# A nanobody against the helical face of a bacterial HEPN domain

The site on this bacterial HEPN domain-containing protein posed a problem of mixed chemistry. Leucines, tryptophans and a proline lay among amides and charges of both signs, so a binder had to cover nonpolar patches without leaving their polar neighbours buried and unpaired.

Target sequence: MTPGEKQIDVIRFWWSKAQDSLNSAKREFEAGAFSFAINRLYYAVFYGVSAALLERGLVFKKHSGVRATFQREFIKSQLLDVKWGKLYDQLFEDRQEGDYIALIEFEKEYNEKQIQNCNQFLENLLPLIKSLQKEQN

Starting nanobody sequence: EVQLVESGGGLVQAGGSLRLSCAASGSTVSTNTMGWYRQAPGKQRVVVASIFSDGDTNYSNSVKGRFTISRDNAKNTVYLQMNSLKPEDTAVYYCWLTLNLRAVYWGQGTQVTVSS

Predicted starting complex, target first:
């Protein structure tokens, strides 16, 4: 079962990247690097959602494809509450600060709330990724 | 090992109330995120409610205002108070618990049936 085993390994890898990105956001926040922290939060949810979509056999080249499919497959379907779709969209927009645009400064309080929201997002997403769950007996 | 045991399901008339319990056992666990999903016959499971380690809660739109999730940390138990029940609330209700973004545990489910 080589293809299925490789898929599970990629799902686990992306989930580890989600956790790494969340932890990086917390470190950037503590260092006062609020814009970098917000960038890391986007990647935390992006990697988490990418793992959840790969569980369903869905892979995308573009961030917009991940965003659209997440909204359809998880939010519209009621697998996750609409709050989490709104969070993803907000972070997607915040990430658009980029390689050639003047930086938008983010407030400390906003950062703190979004760190909490992203942690909760991942906690609610994890139950939907079967390859990451322990067997129940 | 962590185990989740749901209770409190049953048959109730529309407009009635039930309280579901989900007791966690098997280890001493600090407050963790717990929640409920439900699955009606022939349909995919859908989110109902979550309670987070800091006490924040989240509800699906279909139950907001009618259902209340709460936690007794000393008993490692989560409750789902379901008021103003409707026939469309008929489902198997599953509780779940996440442990440090690394593990998820599920209960076996409890049937709730709401008659018209």

Residues are numbered sequentially along each chain, with no antibody numbering scheme. All structures and binding effects here were computed, not measured, and may be mistaken.

The nanobody's CDR2 faced the target's D81, W84, Q116, Q120 and N124, while CDR3 ran across L122, L126 and P127 toward the C-terminal tail. Framework residues met the target's Q78–L80 loop. Each step made one or two substitutions in the incumbent, the best nanobody so far, and was compared with it.

## CDR3 and the target's tail

The first step, W96L+V104W, was predicted to weaken binding greatly. W96 had rested on the target's N124 and P127, and V104 on its L126, P127 and Q133. The variant had no reliable docked structure. Removing a ring on one side of the proline and adding one on the other may have spoiled the fit, but the two effects could not be separated.

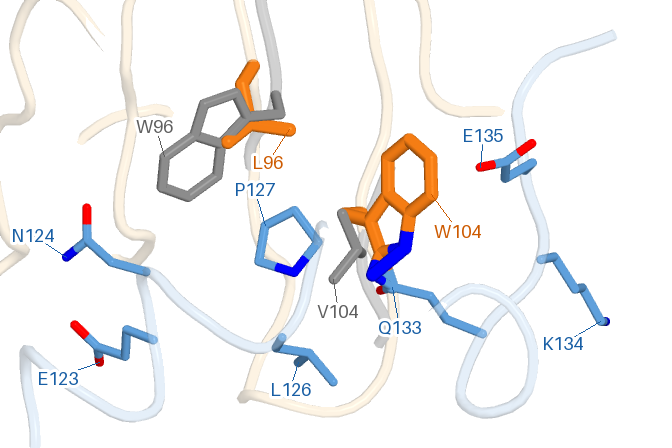
W96L+V104W near the target's N124, L126, P127 and Q133, with old side chains gray, new ones orange and target residues blue. Only one of the repeated predictions is pictured each time, with dashes for its possible hydrogen bonds; the text goes by what most predictions agree on, which may be fewer bonds.

Y105E was expected to be a much weaker binder. The tyrosine had lain against the target's K134 and Q136, whereas glutamate kept K134 and formed a salt bridge with it. An exposed ion pair often gains little over hydration, and this one perhaps failed to repay the loss of the ring.

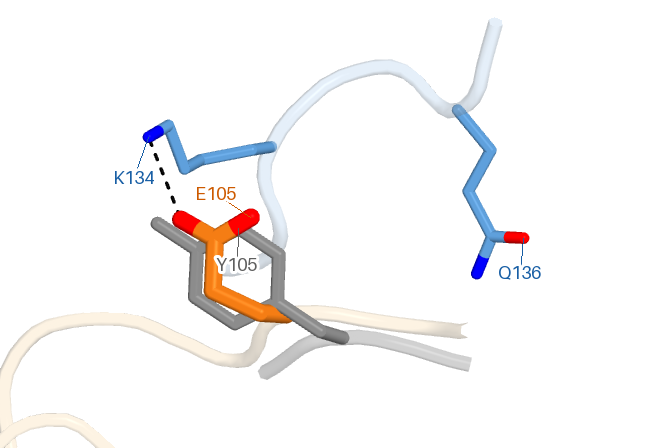
Y105E beside the target's K134 and Q136.

With A103G+Y105R, predicted binding again fell sharply. Both original residues had touched the target's K134, and the variant could not be placed with confidence. Glycine may have loosened the loop, or arginine may have been repelled by the lysine.

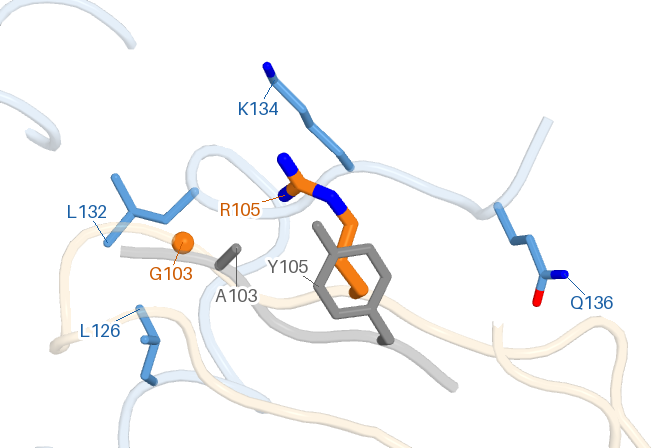
A103G+Y105R with the target's L126, L132, K134 and Q136.

## CDR2 and the surface around W84 and Q120

N58Y, also made in the starting nanobody, was predicted to weaken binding severely. The compact asparagine had sat against the target's D81. No dependable pose emerged for tyrosine, so poor accommodation of its ring was only a guess.

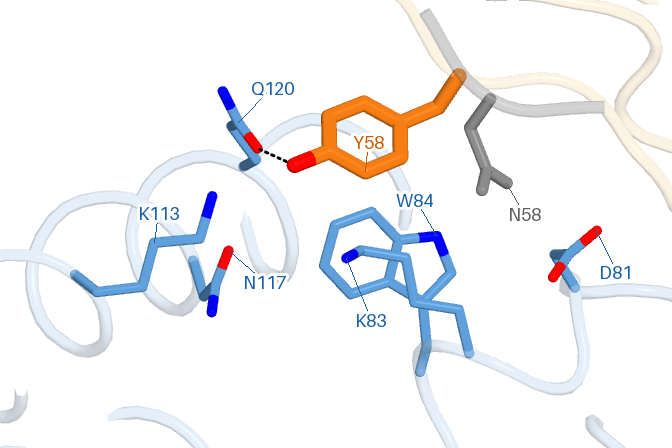
N58Y amid the target's D81, K83, W84 and Q120.

N58R was likewise expected to bind far more weakly. Arginine might have paired with the target's D81, which asparagine had touched, but the target's K83 offered a like charge close by. The docking was too uncertain to test either idea.

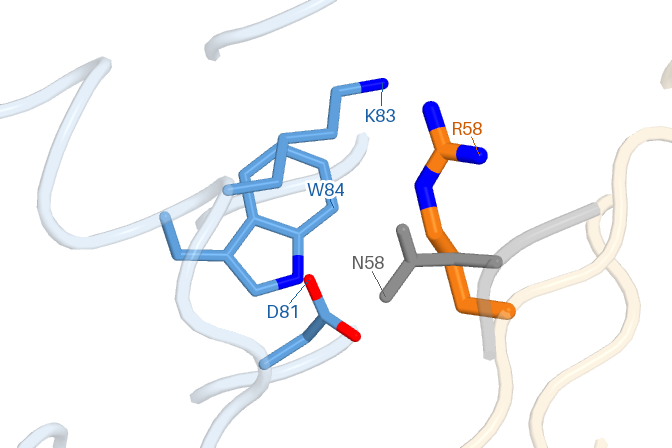
N58R next to the target's D81, K83 and W84.

F52V brought a large predicted loss of binding. Phenylalanine had spanned the target's W84, Q120 and N124, and valine reached only Q120. New contacts elsewhere, including the nanobody's N61 against the target's Q78, apparently could not replace a broad, flat ring.

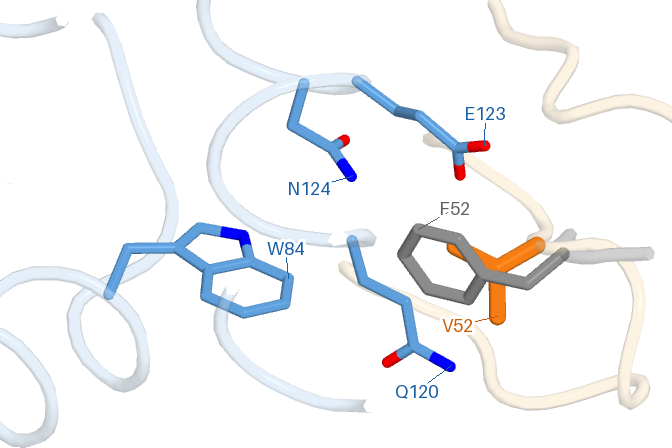
F52V facing the target's W84, Q120, E123 and N124.

F52I, too, was expected to be a much weaker binder. It gave no trustworthy pose in which to look for phenylalanine's former contacts. Since isoleucine is amply hydrophobic, the result suggested that shape and reach mattered here.

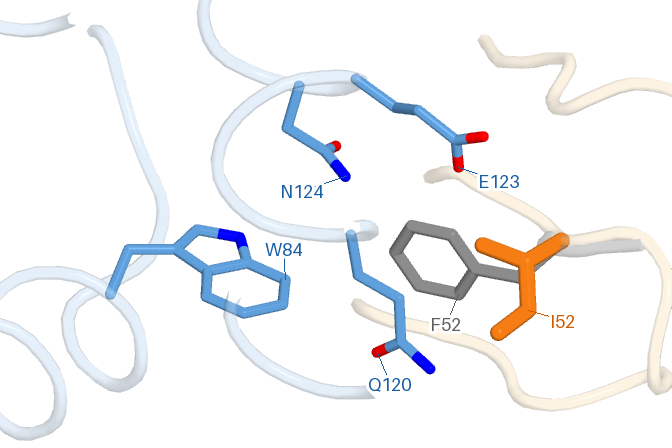
F52I with the target's W84, Q120, E123 and N124.

D54N was predicted to strengthen binding, and it became the incumbent. Aspartate had hydrogen-bonded to the target's Q116, while asparagine only grazed Q116 and Q120, so the contacts did not explain the gain. A neutral amide may have been cheaper to desolvate, or may have eased repulsion from the nanobody's own D56.

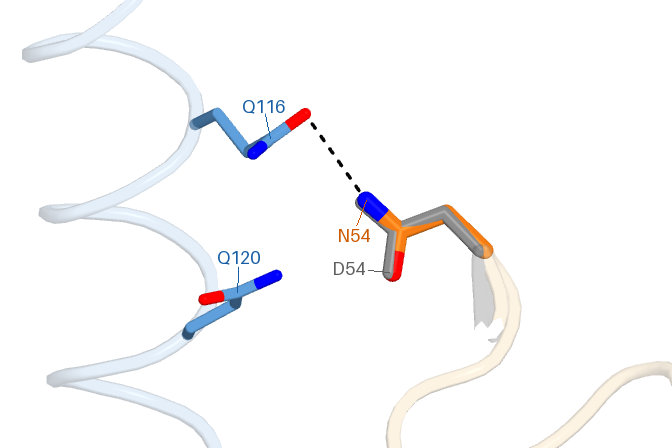
D54N beside the target's Q116 and Q120.

N58Y, repeated with N54 in place, was still predicted to weaken binding greatly. This time tyrosine could be seen keeping the contact with the target's D81, bonding to its backbone and reaching W84. However, the nanobody's V47 lost its packing on the target's L79 and L80. The ring may have won its local contacts by displacing the framework.

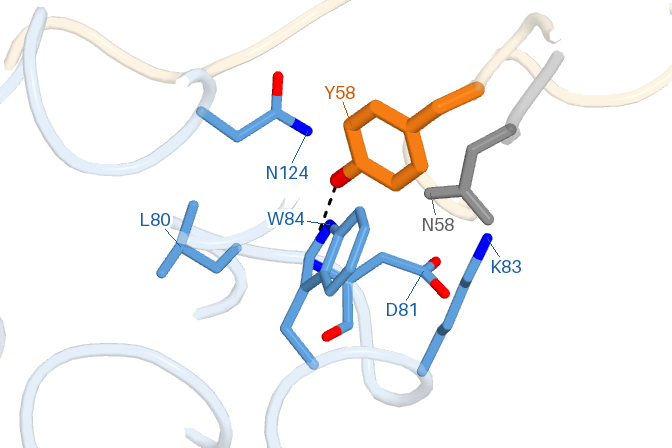
N58Y among the target's L80, D81, K83, W84 and N124.

F52T was expected to give a far weaker binder. Like valine, threonine retained only the target's Q120, giving up W84 and N124. The nanobody's N58 picked up the target's K83 and W84, but framework contacts with L79 and L80 were lost. A small polar residue seemed no better at replacing the ring than a small nonpolar one.

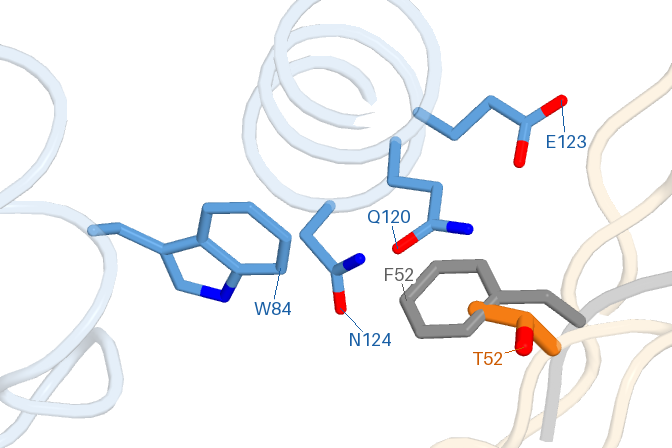
F52T opposite the target's W84, Q120, E123 and N124.

## Around E123 and P127

T98D+Y105T was predicted to weaken binding by a wide margin. In this incumbent, T98 only brushed the target's E123 and L126, and Y105 had no stable partner. T105 reached the target's Q136, but D98 put a negative charge close to E123, and the nanobody's V47 again left the target's L79 and L80. Repulsion was a plausible cause, although neither substitution was tested alone.

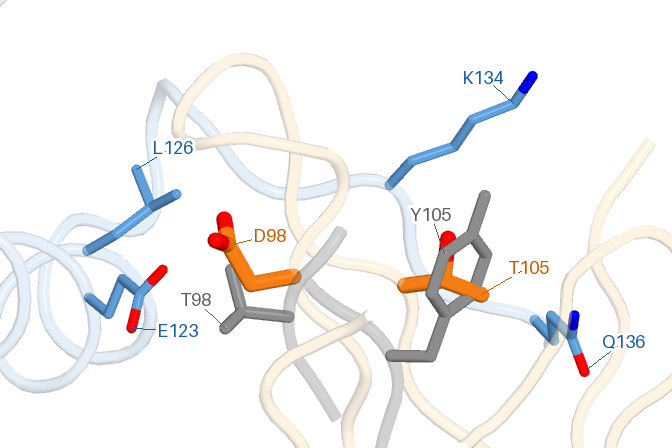
T98D+Y105T with the target's E123, L126, K134 and Q136.

V104S was expected to be a stronger binder and was carried forward with N54. Serine kept valine's packing on the target's L126 and P127, gave up Q133, and made a main-chain hydrogen bond with the backbone of K134. The nanobody's T98 also gained a bond to the backbone of the target's E123, and N58 now bonded to D81. The smaller side chain may have let CDR3 settle closer, though the K134 bond alone was no guarantee, having also appeared in the preceding variant.

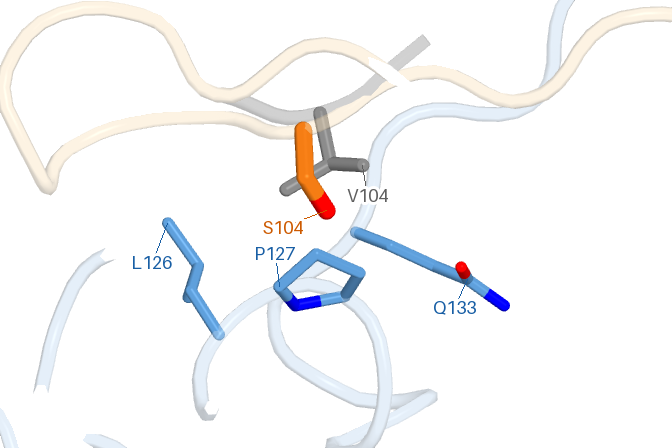
V104S against the target's L126, P127 and Q133.

N58L+T98V was predicted to strengthen binding further, and both substitutions joined the incumbent. Leucine traded the hydrogen bond to the target's D81 for packing on D81, K83 and W84. Valine gave up threonine's bond to the backbone of the target's E123, kept E123 and L126, and added P127. Meanwhile the nanobody's F52 came off W84, and its W96 came off N124. Modest nonpolar side chains seemed to suit these patches, but the credit belonged to the pair.

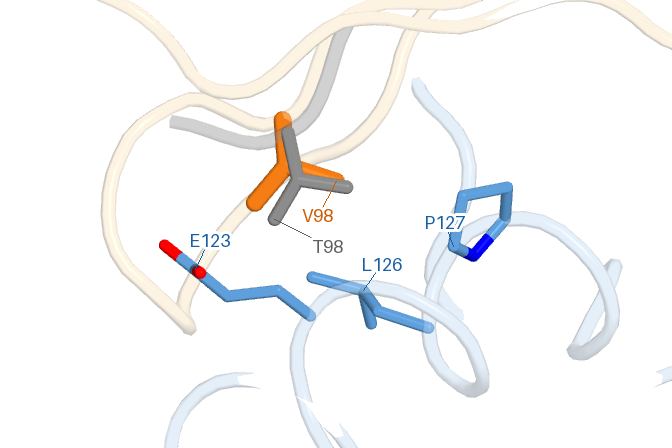
T98V, one substitution of the pair, by the target's E123, L126 and P127.

## The CDR loops along the Q116–P127 helix

For F52L+V98E, the prediction was much weaker binding. F52 had covered the target's Q120 and N124, and V98 its E123, L126 and P127. The variant found no convincing position. Losing the ring and placing an acid near E123 both echoed earlier losses, and either could have been responsible.

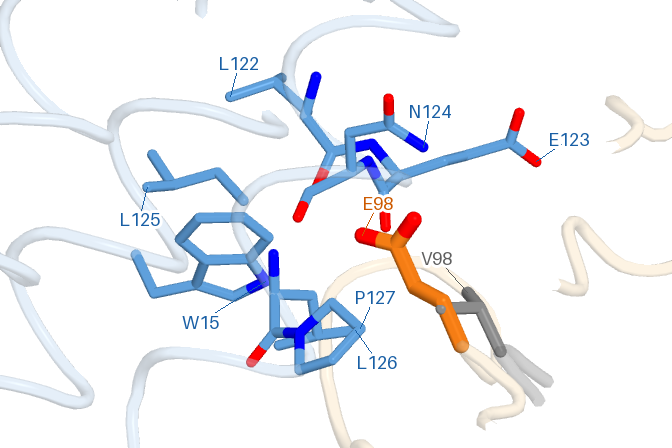
V98E near the target's E123, L126 and P127, with the variant laid onto the earlier design's pose.

F52L+L58K was also expected to be a far weaker binder. L52 held the target's Q120 but not N124. K58 abandoned the target's D81 and W84 and lay against K83, bringing like charges together. Hydrogen bonds from the nanobody's S50 to N124, and from its N54 and D56 to Q116, disappeared too, suggesting that the pair had unsettled much of CDR2.

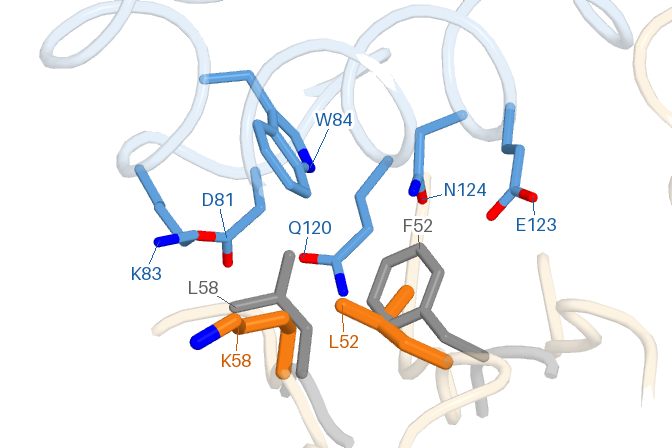
F52L+L58K with the target's D81, K83, W84, Q120 and N124.

Y59G+V98F was predicted to weaken binding substantially. Position 59 hardly met the target's D81 before or after, and phenylalanine kept valine's contacts with the target's E123 and L126 but missed P127. Further along CDR3, L101 lost the target's L122, while A103 and S104 lost K134. The ring may have pushed the loop away, or glycine may have destabilized the nanobody's own strand.

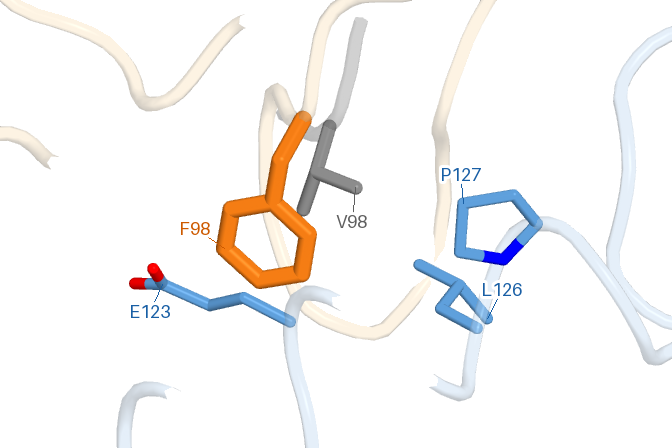
V98F alongside the target's E123, L126 and P127.

T33Y+Y105W was expected to bind much more weakly, leaving the incumbent unchanged. In CDR1, tyrosine still touched the target's E123 but exchanged threonine's hydrogen bond to it for one to N124. W105 lay on the target's K134 as tyrosine had. The nanobody's Y37 moved from the target's L79 toward N124 and P127, and its V46 lost Q78, so the added bulk may have shifted the whole binder.

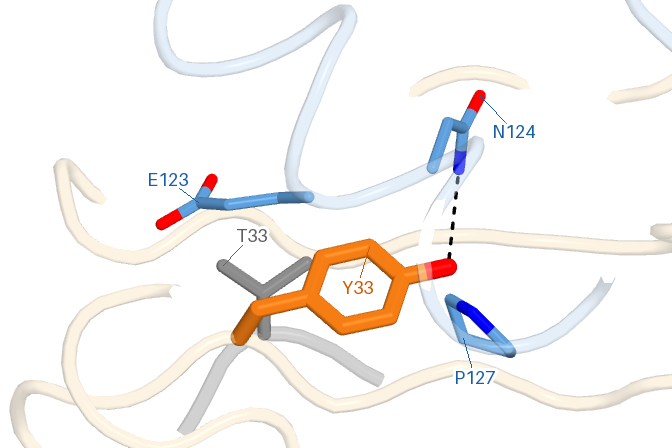
T33Y near the target's E123, N124 and P127.

## The assembled interface

The best design carried D54N+N58L+T98V+V104S. It had a confidently modelled interface and was expected to be a much stronger binder than the starting nanobody.

Final nanobody sequence: EVQLVESGGGLVQAGGSLRLSCAASGSTVSTNTMGWYRQAPGKQRVVVASIFSNGDTLYSNSVKGRFTISRDNAKNTVYLQMNSLKPEDTAVYYCWLVLNLRASYWGQGTQVTVSS

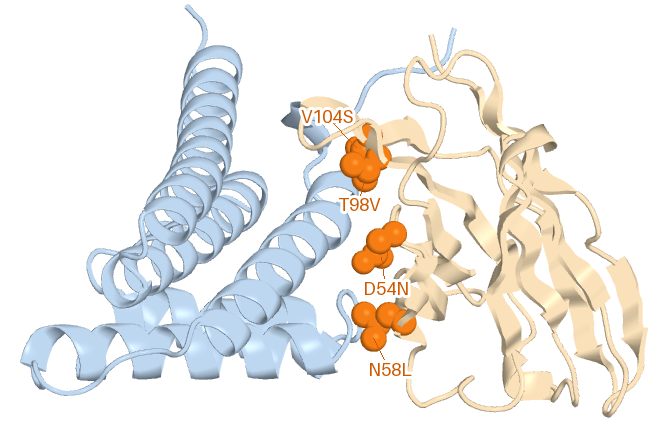
The final complex, with the target pale blue, the nanobody pale orange and side chains that differ from the start as orange spheres.

In CDR2, the predictions favored phenylalanine at 52, spread over the target's Q120 and N124, and neutral asparagine at 54, which bonded to Q116 in the final model. Leucine at 58, against the target's D81, K83 and W84, was favored jointly with valine at 98, against E123, L126 and P127. Serine was preferred to valine at 104, and no variant that replaced Y105 improved on its incumbent.

These positions worked within a retained set of contacts. The nanobody's T33 bonded to the target's E123, S50 to N124, and D56 to Q116 and Q120. Its W96 and W106 lay on the target's P127, L101 lay on L122, and Y37, V46 and V47 held the Q78–L80 loop. Most of these were never varied, so their importance was inferred from the models.

The predictions argued against smaller side chains at 52, tyrosine or a positive charge at 58, and glutamate at 105. Less certainly, because they came only in pairs, they disfavored acids at 98 and large rings at 33, 98 and 104. Overall, they favored keeping the existing aromatics and fitting compact, uncharged side chains around them without disturbing the framework's hold on the target.